Mutations in a nanobody designed against acylphosphatase

The target is an acylphosphatase from Gemmatimonadota, with the sequence: MESIHIEIRGRVQGVGFRWFVVEKAEELSLAGWVRNTSHGSVEIAAAGQRDALERFEAAMKPGPRGARVEEVRRLAAITPDSLPARFEIVR

The starting nanobody, numbered sequentially along its chain as the target is, reads: QVQLVETGGGLVQAGGSLRLSCAASGNIFSINAMGWFRQAPGKQRELVAAINIDGSTNYADSVKGRFTISRDNTKGSVYLQMNSLKPEDTAVYYCAAEAPSSSRTTRLYWGRGTQVTVSS

In silico complex, binder last:
Amino acid sequence: MESIHIEIRGRVQGVGFRWFVVEKAEELSLAGWVRNTSHGSVEIAAAGQRDALERFEAAMKPGPRGARVEEVRRLAAITPDSLPARFEIVR
Amino acid sequence: QVQLVETGGGLVQAGGSLRLSCAASGNIFSINAMGWFRQAPGKQRELVAAINIDGSTNYADSVKGRFTISRDNTKGSVYLQMNSLKPEDTAVYYCAAEAPSSSRTTRLYWGRGTQVTVSS
Repeated sequence: MESIHIEIRGRVQGVGFRWFVVEKAEELSLAGWVRNTSHGSVEIAAAGQRDALERFEAAMKPGPRGARVEEVRRLAAITPDSLPARFEIVR
Repeated sequence: QVQLVETGGGLVQAGGSLRLSCAASGNIFSINAMGWFRQAPGKQRELVAAINIDGSTNYADSVKGRFTISRDNTKGSVYLQMNSLKPEDTAVYYCAAEAPSSSRTTRLYWGRGTQVTVSS
């Protein structure tokens, strides 16, 4: 079980982006969460198999159709076991 | 804990219209946002439209100007009016609702989907 902790910057806030993230995380059986930040970015923490996390992160770079992802940044590591098993939207 | 049921799908000729409905049951007053995804055969599921509790909306670029989302918060219902339909709109359409899973967290709840087929 590995984890990623990333921030996605660009034209990415809105119901559509967070819902895209949840849909991908559920498809790949990832634990974790997604939230909008107060600065207009989307923050994600996810845990699962290495290949699933790689596919997940690759999907975040183009994002959903209509989004404009400008940057994906790595954030401080999060322990995989601390993440919710069912992928959630948090505030 | 909400359950979602879609209706209104079917077969329609290009240029035609359909109206999809989705009824929520369960804890409907806790629903934050509602919306629609679609999945064509062999394609990834994609967001079509979403609507917040305050009425603000988000649309996929491919449907802007043709589709209109609306909701009835008292019934926990969301609707998708689809005009000027194209064969590319053929997909299974899924209702989604963002609602609490615990006192501090939310998740997406999904309907079973309704088929929309647009013939040329």

All structures here are computed, and each effect comes from comparing predicted complexes rather than from measurement.

(1) The first mutant carries arginine in place of Ala33, in the binder's CDR1. Predicted affinity for the target worsens. A small side chain becomes long and positively charged, but neither version can be placed reliably on the target, so no contact explains the decline. The starting design remains the incumbent.

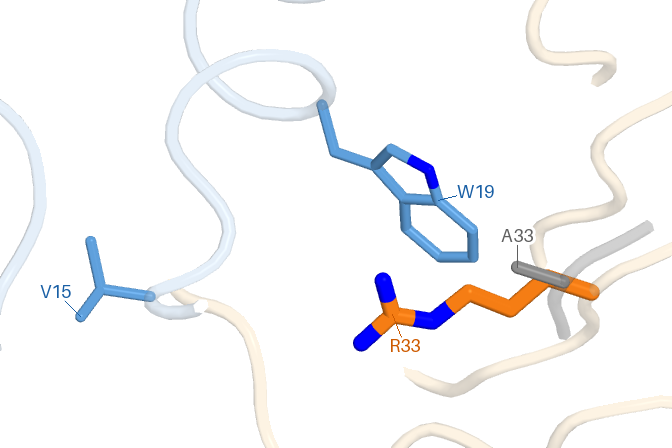
Arginine in place of Ala33 near target Val15 and Trp19, with the old side chain gray, the new one orange and target residues blue, as in all the close-ups. Here and below, any dashes link polar atoms that lie close in one sampled model; the text goes by what most predictions agree on, which may be fewer bonds.

(2) Swapping in tryptophan in place of Arg107, in CDR3, is expected to leave the nanobody a weaker binder. The mutation trades a flexible cation for a bulky aromatic group. The binding position remains uncertain, and the mutation is dropped.

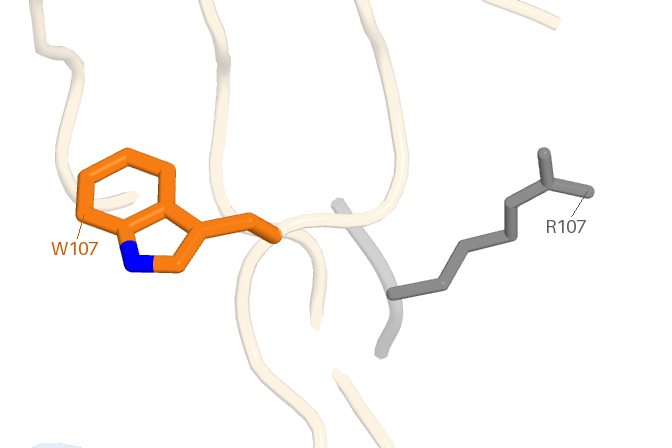
Tryptophan in place of Arg107, with the old binder laid onto the new pose and no target residue close enough to draw.

(3) With tryptophan in place of Asn52 in CDR2 and serine in place of Glu98 in CDR3, predicted binding suffers. One mutation adds bulk and the other removes a negative charge. Without a dependable complex their effects cannot be interpreted, and neither is kept.

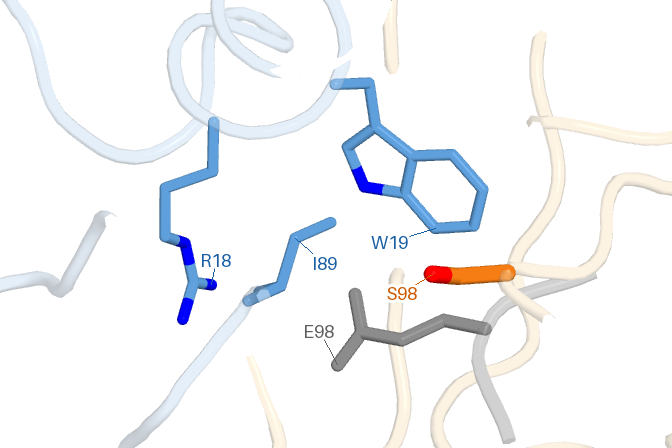
Serine in place of Glu98, with target Arg18, Trp19 and Ile89.

(4) Given tyrosine in place of Gly35, in CDR1, the nanobody is predicted to bind less readily. A large ring now occupies a position that had no side chain, yet the model still settles on no convincing arrangement. Glycine stays.

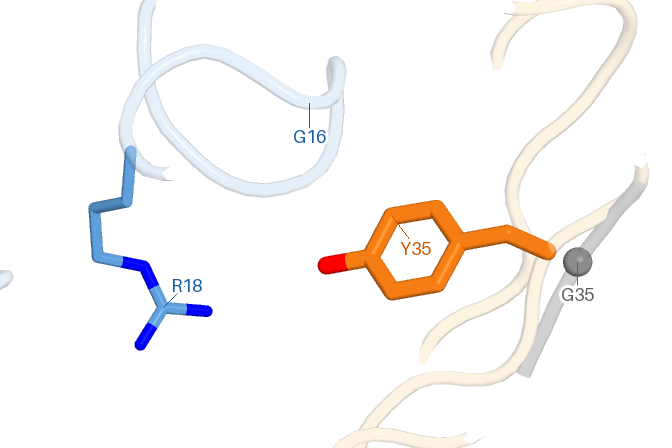
Tyrosine in place of Gly35, with target Gly16 and Arg18 and the old binder laid onto the new pose.

(5) What tryptophan in place of Leu108 produces is weaker predicted binding. This CDR3 position stays hydrophobic while growing larger, but the docking is again too uncertain to suggest a cause. The incumbent is unchanged.

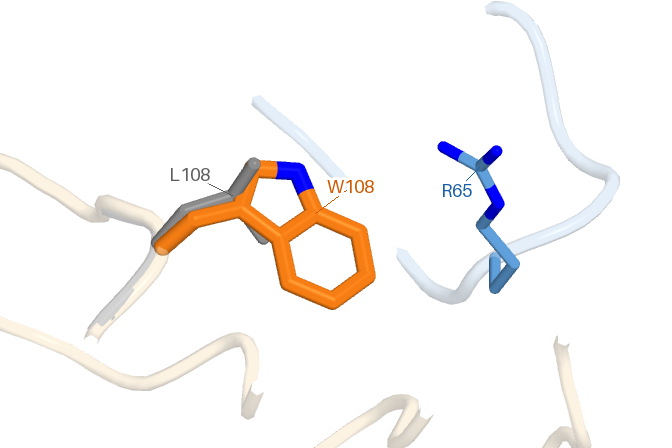
Tryptophan in place of Leu108, with target Arg65 and the old binder laid onto the new pose.

(6) Once CDR3 has glycine in place of Arg104 and alanine in place of Thr106, the predicted interaction is greatly strengthened. A credible complex appears, in which the backbone of Ala106 hydrogen-bonds to that of Ile89, in a target strand. Gly104 makes no persistent contact. Since the bond involves only main-chain atoms, the smaller side chains may help by letting the loop lie against the strand, although neither mutation can be credited alone. This mutant becomes the incumbent.

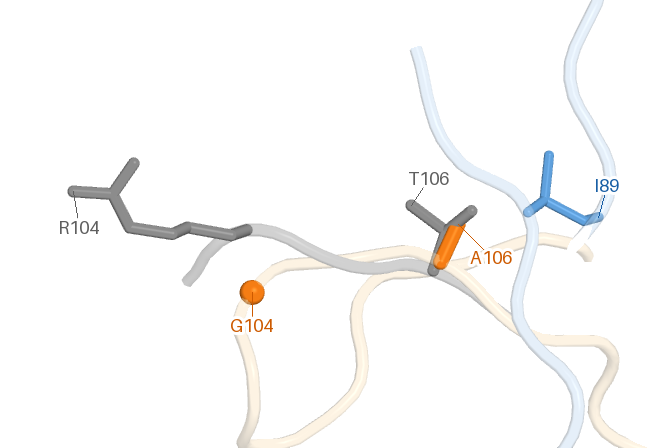
Alanine in place of Thr106 and glycine in place of Arg104, with target Ile89.

(7) The next mutant carries phenylalanine in place of Glu98 and lysine in place of Ser103, both in CDR3. Predicted affinity falls sharply, and the complex loses definition. In the incumbent, Glu98 forms a salt bridge with target Arg18, hydrogen-bonds to Trp19 and rests against Trp19 and Ile89, while Ser103 hydrogen-bonds to target Glu88. Phenylalanine can supply neither of the glutamate's polar interactions, a plausible cause, though the lysine may contribute. Both are discarded.

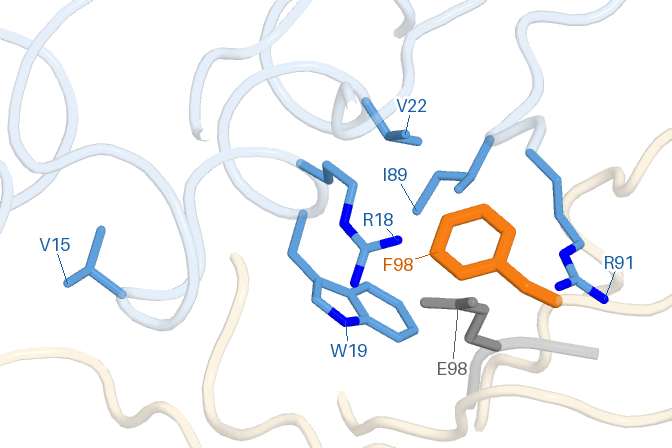
Phenylalanine in place of Glu98, with target residues including Arg18, Trp19 and Ile89.

(8) Swapping in alanine in place of Asn32 in CDR1 and leucine in place of Arg107 in CDR3 is expected to make a much weaker binder. Asn32 has no lasting target contact, whereas Arg107 lies against Arg86 in a target loop despite their like charges. Removing that apparent repulsion might seem helpful, but the mutant has no reliable placement. The long arginine side chain may provide useful packing, and the incumbent keeps both residues.

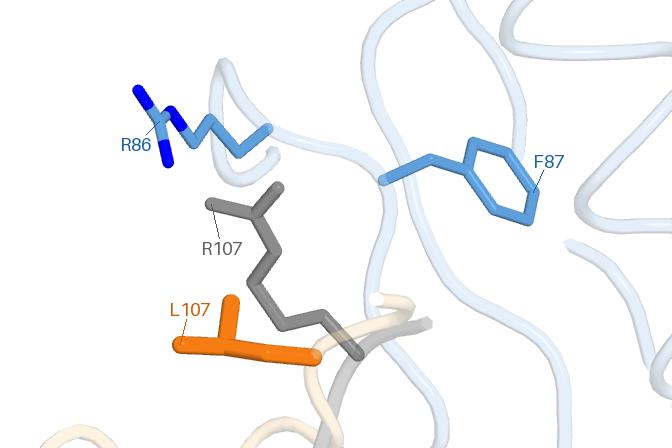
Leucine in place of Arg107, with target Arg86 and Phe87 and the mutant laid onto the earlier design's pose.

(9) With methionine in place of Thr105 and tyrosine in place of Leu108, predicted binding suffers severely. In the incumbent's CDR3, Thr105 hydrogen-bonds to target Glu88 and touches Glu88 and Val90, and Leu108 sits against Trp19 and Val22 of a target helix. Both replacements are larger and may crowd these sites, but the mutant's placement is too uncertain to confirm this. Neither is retained.

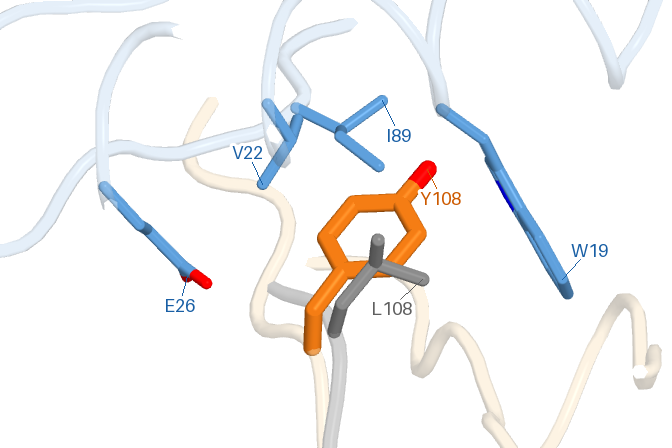
Tyrosine in place of Leu108, with target Trp19, Val22, Glu26 and Ile89 and the mutant laid onto the earlier design's pose.

(10) Given serine in place of Thr105 and glycine in place of Arg107, the nanobody is predicted to bind far less readily. No trustworthy complex remains. Serine keeps the hydroxyl but lacks threonine's methyl group, and glycine removes the side chain that meets target Arg86. Lost packing or a floppier CDR3 could be responsible, and the incumbent stands.

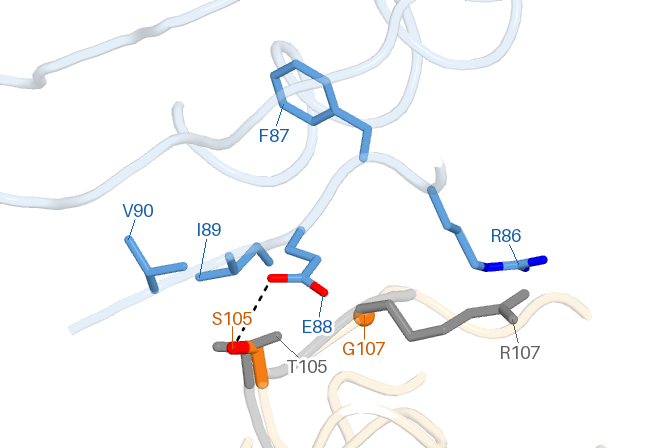
Serine in place of Thr105 and glycine in place of Arg107, with target residues Arg86 through Val90.

(11) What alanine in place of Gly35 and isoleucine in place of Ser103 produce together is much weaker predicted binding. In the incumbent, Gly35 only grazes target Trp19, and Ser103 offers Glu88 a hydrogen bond that isoleucine's side chain cannot. The mutant no longer docks convincingly, perhaps because an added methyl leaves less room for Trp19, or because CDR3 is disturbed. Both mutations are dropped.

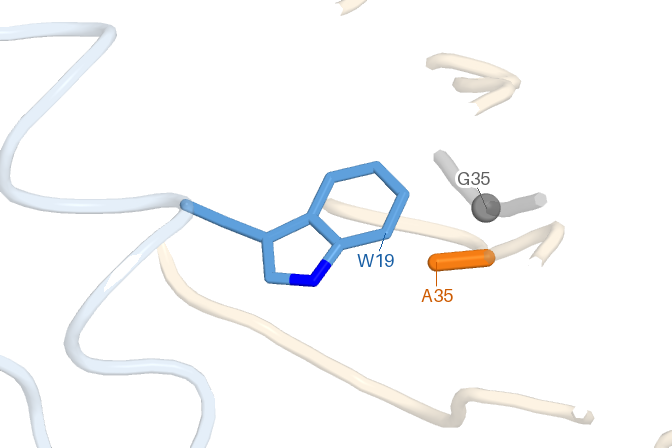
Alanine in place of Gly35, with target Trp19.

(12) Once valine is in place of Ala96, at the base of CDR3, the predicted interaction is strengthened. Both residues contact target Trp19, so the partner is unchanged. Valine's additional methyl groups probably fill the space beside the indole ring more completely. The gain belongs to this single mutation, which joins the incumbent.

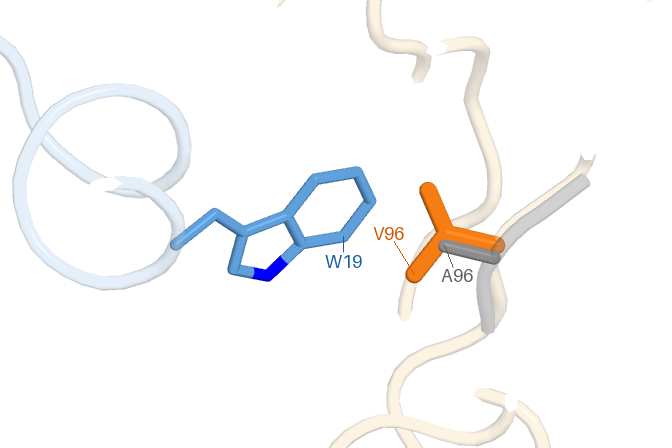
Valine in place of Ala96, with target Trp19.

(13) The next mutant carries valine in place of Asn32, in CDR1. Predicted affinity is essentially maintained. Neither residue engages the target consistently, which probably explains the tolerance. This also hints that the loss in mutant 8 owes more to position 107, although alanine at 32 is not tested alone. Asn32 stays.

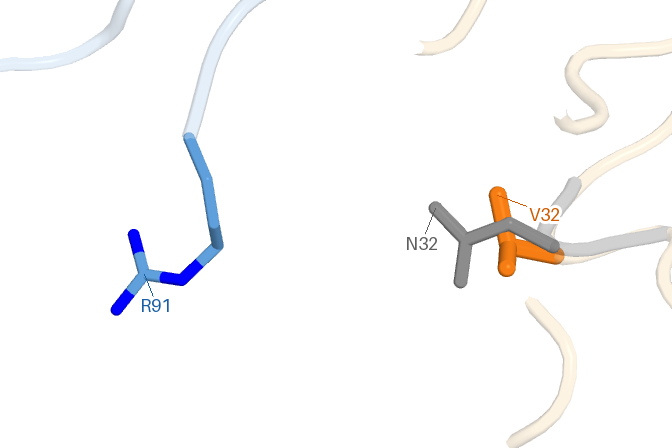
Valine in place of Asn32, with target Arg91.

(14) Swapping in tyrosine in place of Asn58 in CDR2 and proline in place of Thr105 in CDR3 is expected to make a stronger binder. Where Asn58 only brushes target Gly16, the tyrosine lies against it, and binder Ala50 gains contact with Val15. Glycine leaves the helix surface exposed, which plausibly suits a flat ring. Pro105 still touches Glu88 but gives up threonine's hydrogen bond, so that bond appears dispensable, and proline may instead steady the loop. The contributions are not separated, and both mutations enter the incumbent.

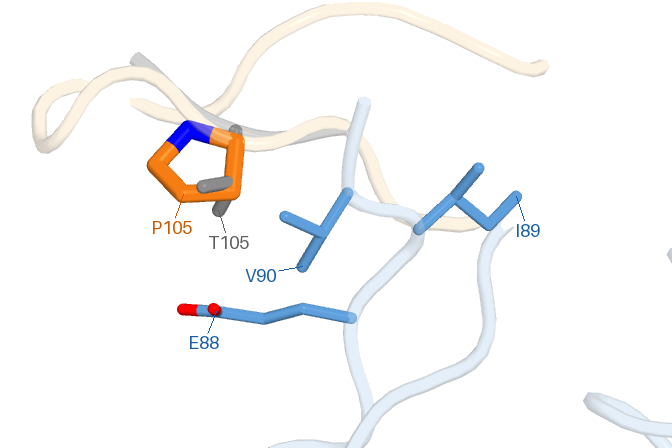
Proline in place of Thr105, with target Glu88, Ile89 and Val90.

(15) With serine in place of Ala33 and arginine in place of Pro105, predicted binding suffers badly. Ser33 retains alanine's contact with target Trp19, while Arg105 touches Glu88 and Val90 and adds a salt bridge to Glu88. These contacts do not explain the loss. A hydroxyl beside the indole, or the removal of proline's rigidity, may cost more than the ion pair returns. The incumbent stands.

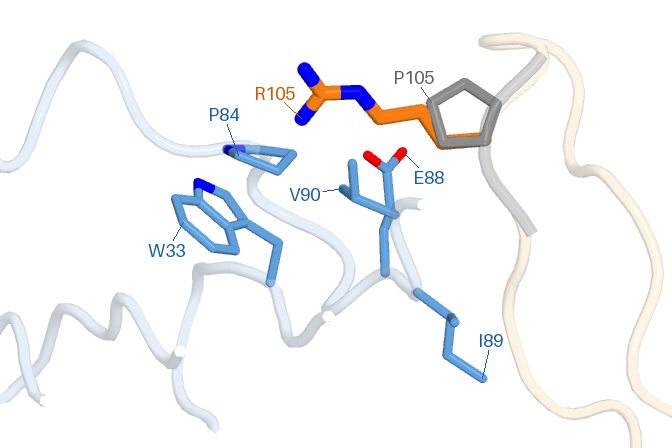
Arginine in place of Pro105, with target residues including Glu88, Ile89 and Val90.

(16) Given isoleucine in place of Val96 and aspartate in place of Leu108, the nanobody is predicted to bind far less readily. It adopts a different pose, in which Ile96 still meets target Trp19 and Asp108 forms a salt bridge with Arg18. Leucine's contacts with Trp19 and Val22 are gone, suggesting that charge is a poor substitute on this hydrophobic patch, though the larger isoleucine may also matter. Neither mutation is kept.

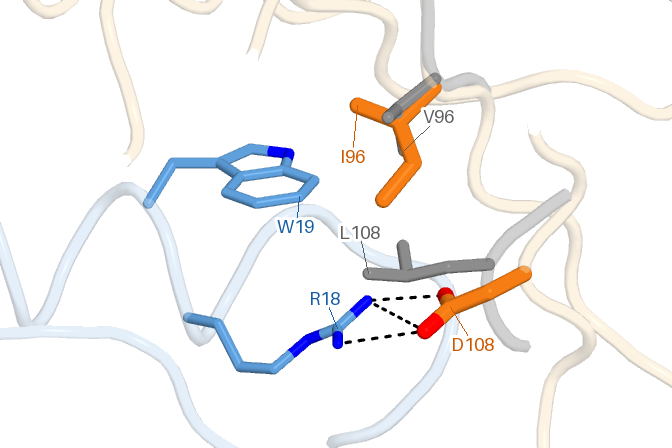
Aspartate in place of Leu108 and isoleucine in place of Val96, with target Arg18 and Trp19 and the old binder laid onto the new pose.

(17) What aspartate in place of Ala33 and leucine in place of Ser103 produce is weaker predicted binding. Asp33 stays against target Trp19 and forms salt bridges with Arg18 and Arg91, while Leu103 loses serine's now marginal contact with Glu88. The pose shifts, bringing binder Asn32, Phe37 and Gln44 against target Arg91, Val22 and Glu27, respectively. Meanwhile binder Gln44 loses its hydrogen bond to Lys24, Arg45 leaves Glu23, and Leu47 leaves Gly16. The new ion pairs may come at the expense of this framework fit, and both mutations are rejected.

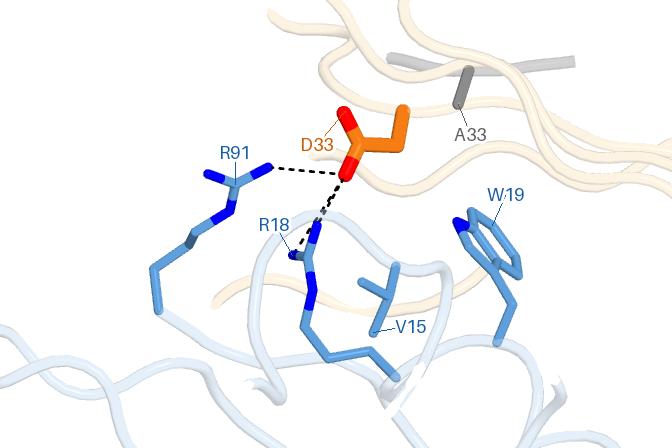
Aspartate in place of Ala33, with target Val15, Arg18, Trp19 and Arg91.

The best design overall is mutant 14, which carries Tyr58, Val96, Gly104, Pro105 and Ala106. It is predicted to bind far better than the starting nanobody, although its modelled interface is only moderately confident.

Its sequence is: QVQLVETGGGLVQAGGSLRLSCAASGNIFSINAMGWFRQAPGKQRELVAAINIDGSTYYADSVKGRFTISRDNTKGSVYLQMNSLKPEDTAVYYCVAEAPSSSGPARLYWGRGTQVTVSS

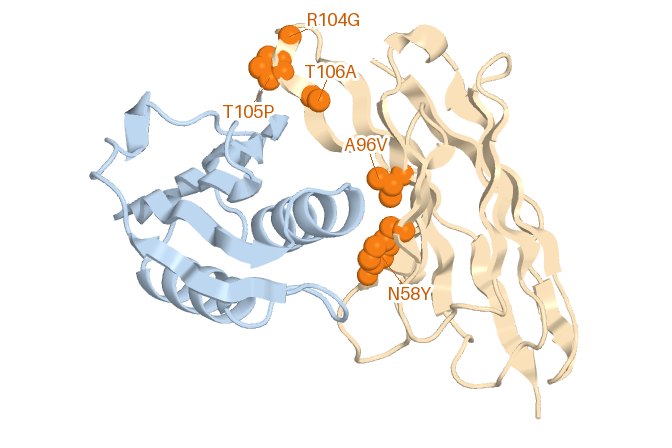
The final complex, with the target pale blue, the binder pale orange and the side chains that differ from the start as orange spheres.

The predictions favor a binder that surrounds target Trp19 with mostly nonpolar side chains: Ala33, Phe37, Leu47, Ala50, Val96 and Leu108, the last also covering Val22. Valine in place of Ala96 is the only gain traced to one mutation. Along the same face, Tyr58 covers target Gly16, Asn52 touches Val15 and hydrogen-bonds to Arg18, and Glu98 supplies an acidic partner for Arg18 and a hydrogen bond to Trp19. The framework contributes too, with Phe37, Arg45 and Trp110 against target Glu23, and hydrogen bonds from Gln44 to Lys24 and from Trp110 to Glu26.

At the target strand, the predictions favor compact residues at binder positions 104 to 106, with backbone pairing to Ile89, followed by Arg107 against Arg86. They disfavor mutants that enlarge Gly35 or Ser103, remove the charge of Glu98, replace Arg107 or Leu108, or make position 33 polar, though much of this evidence comes from paired mutations. New salt bridges alone are a poor guide, since the mutants that add them at positions 33, 105 and 108 are all predicted to bind more weakly.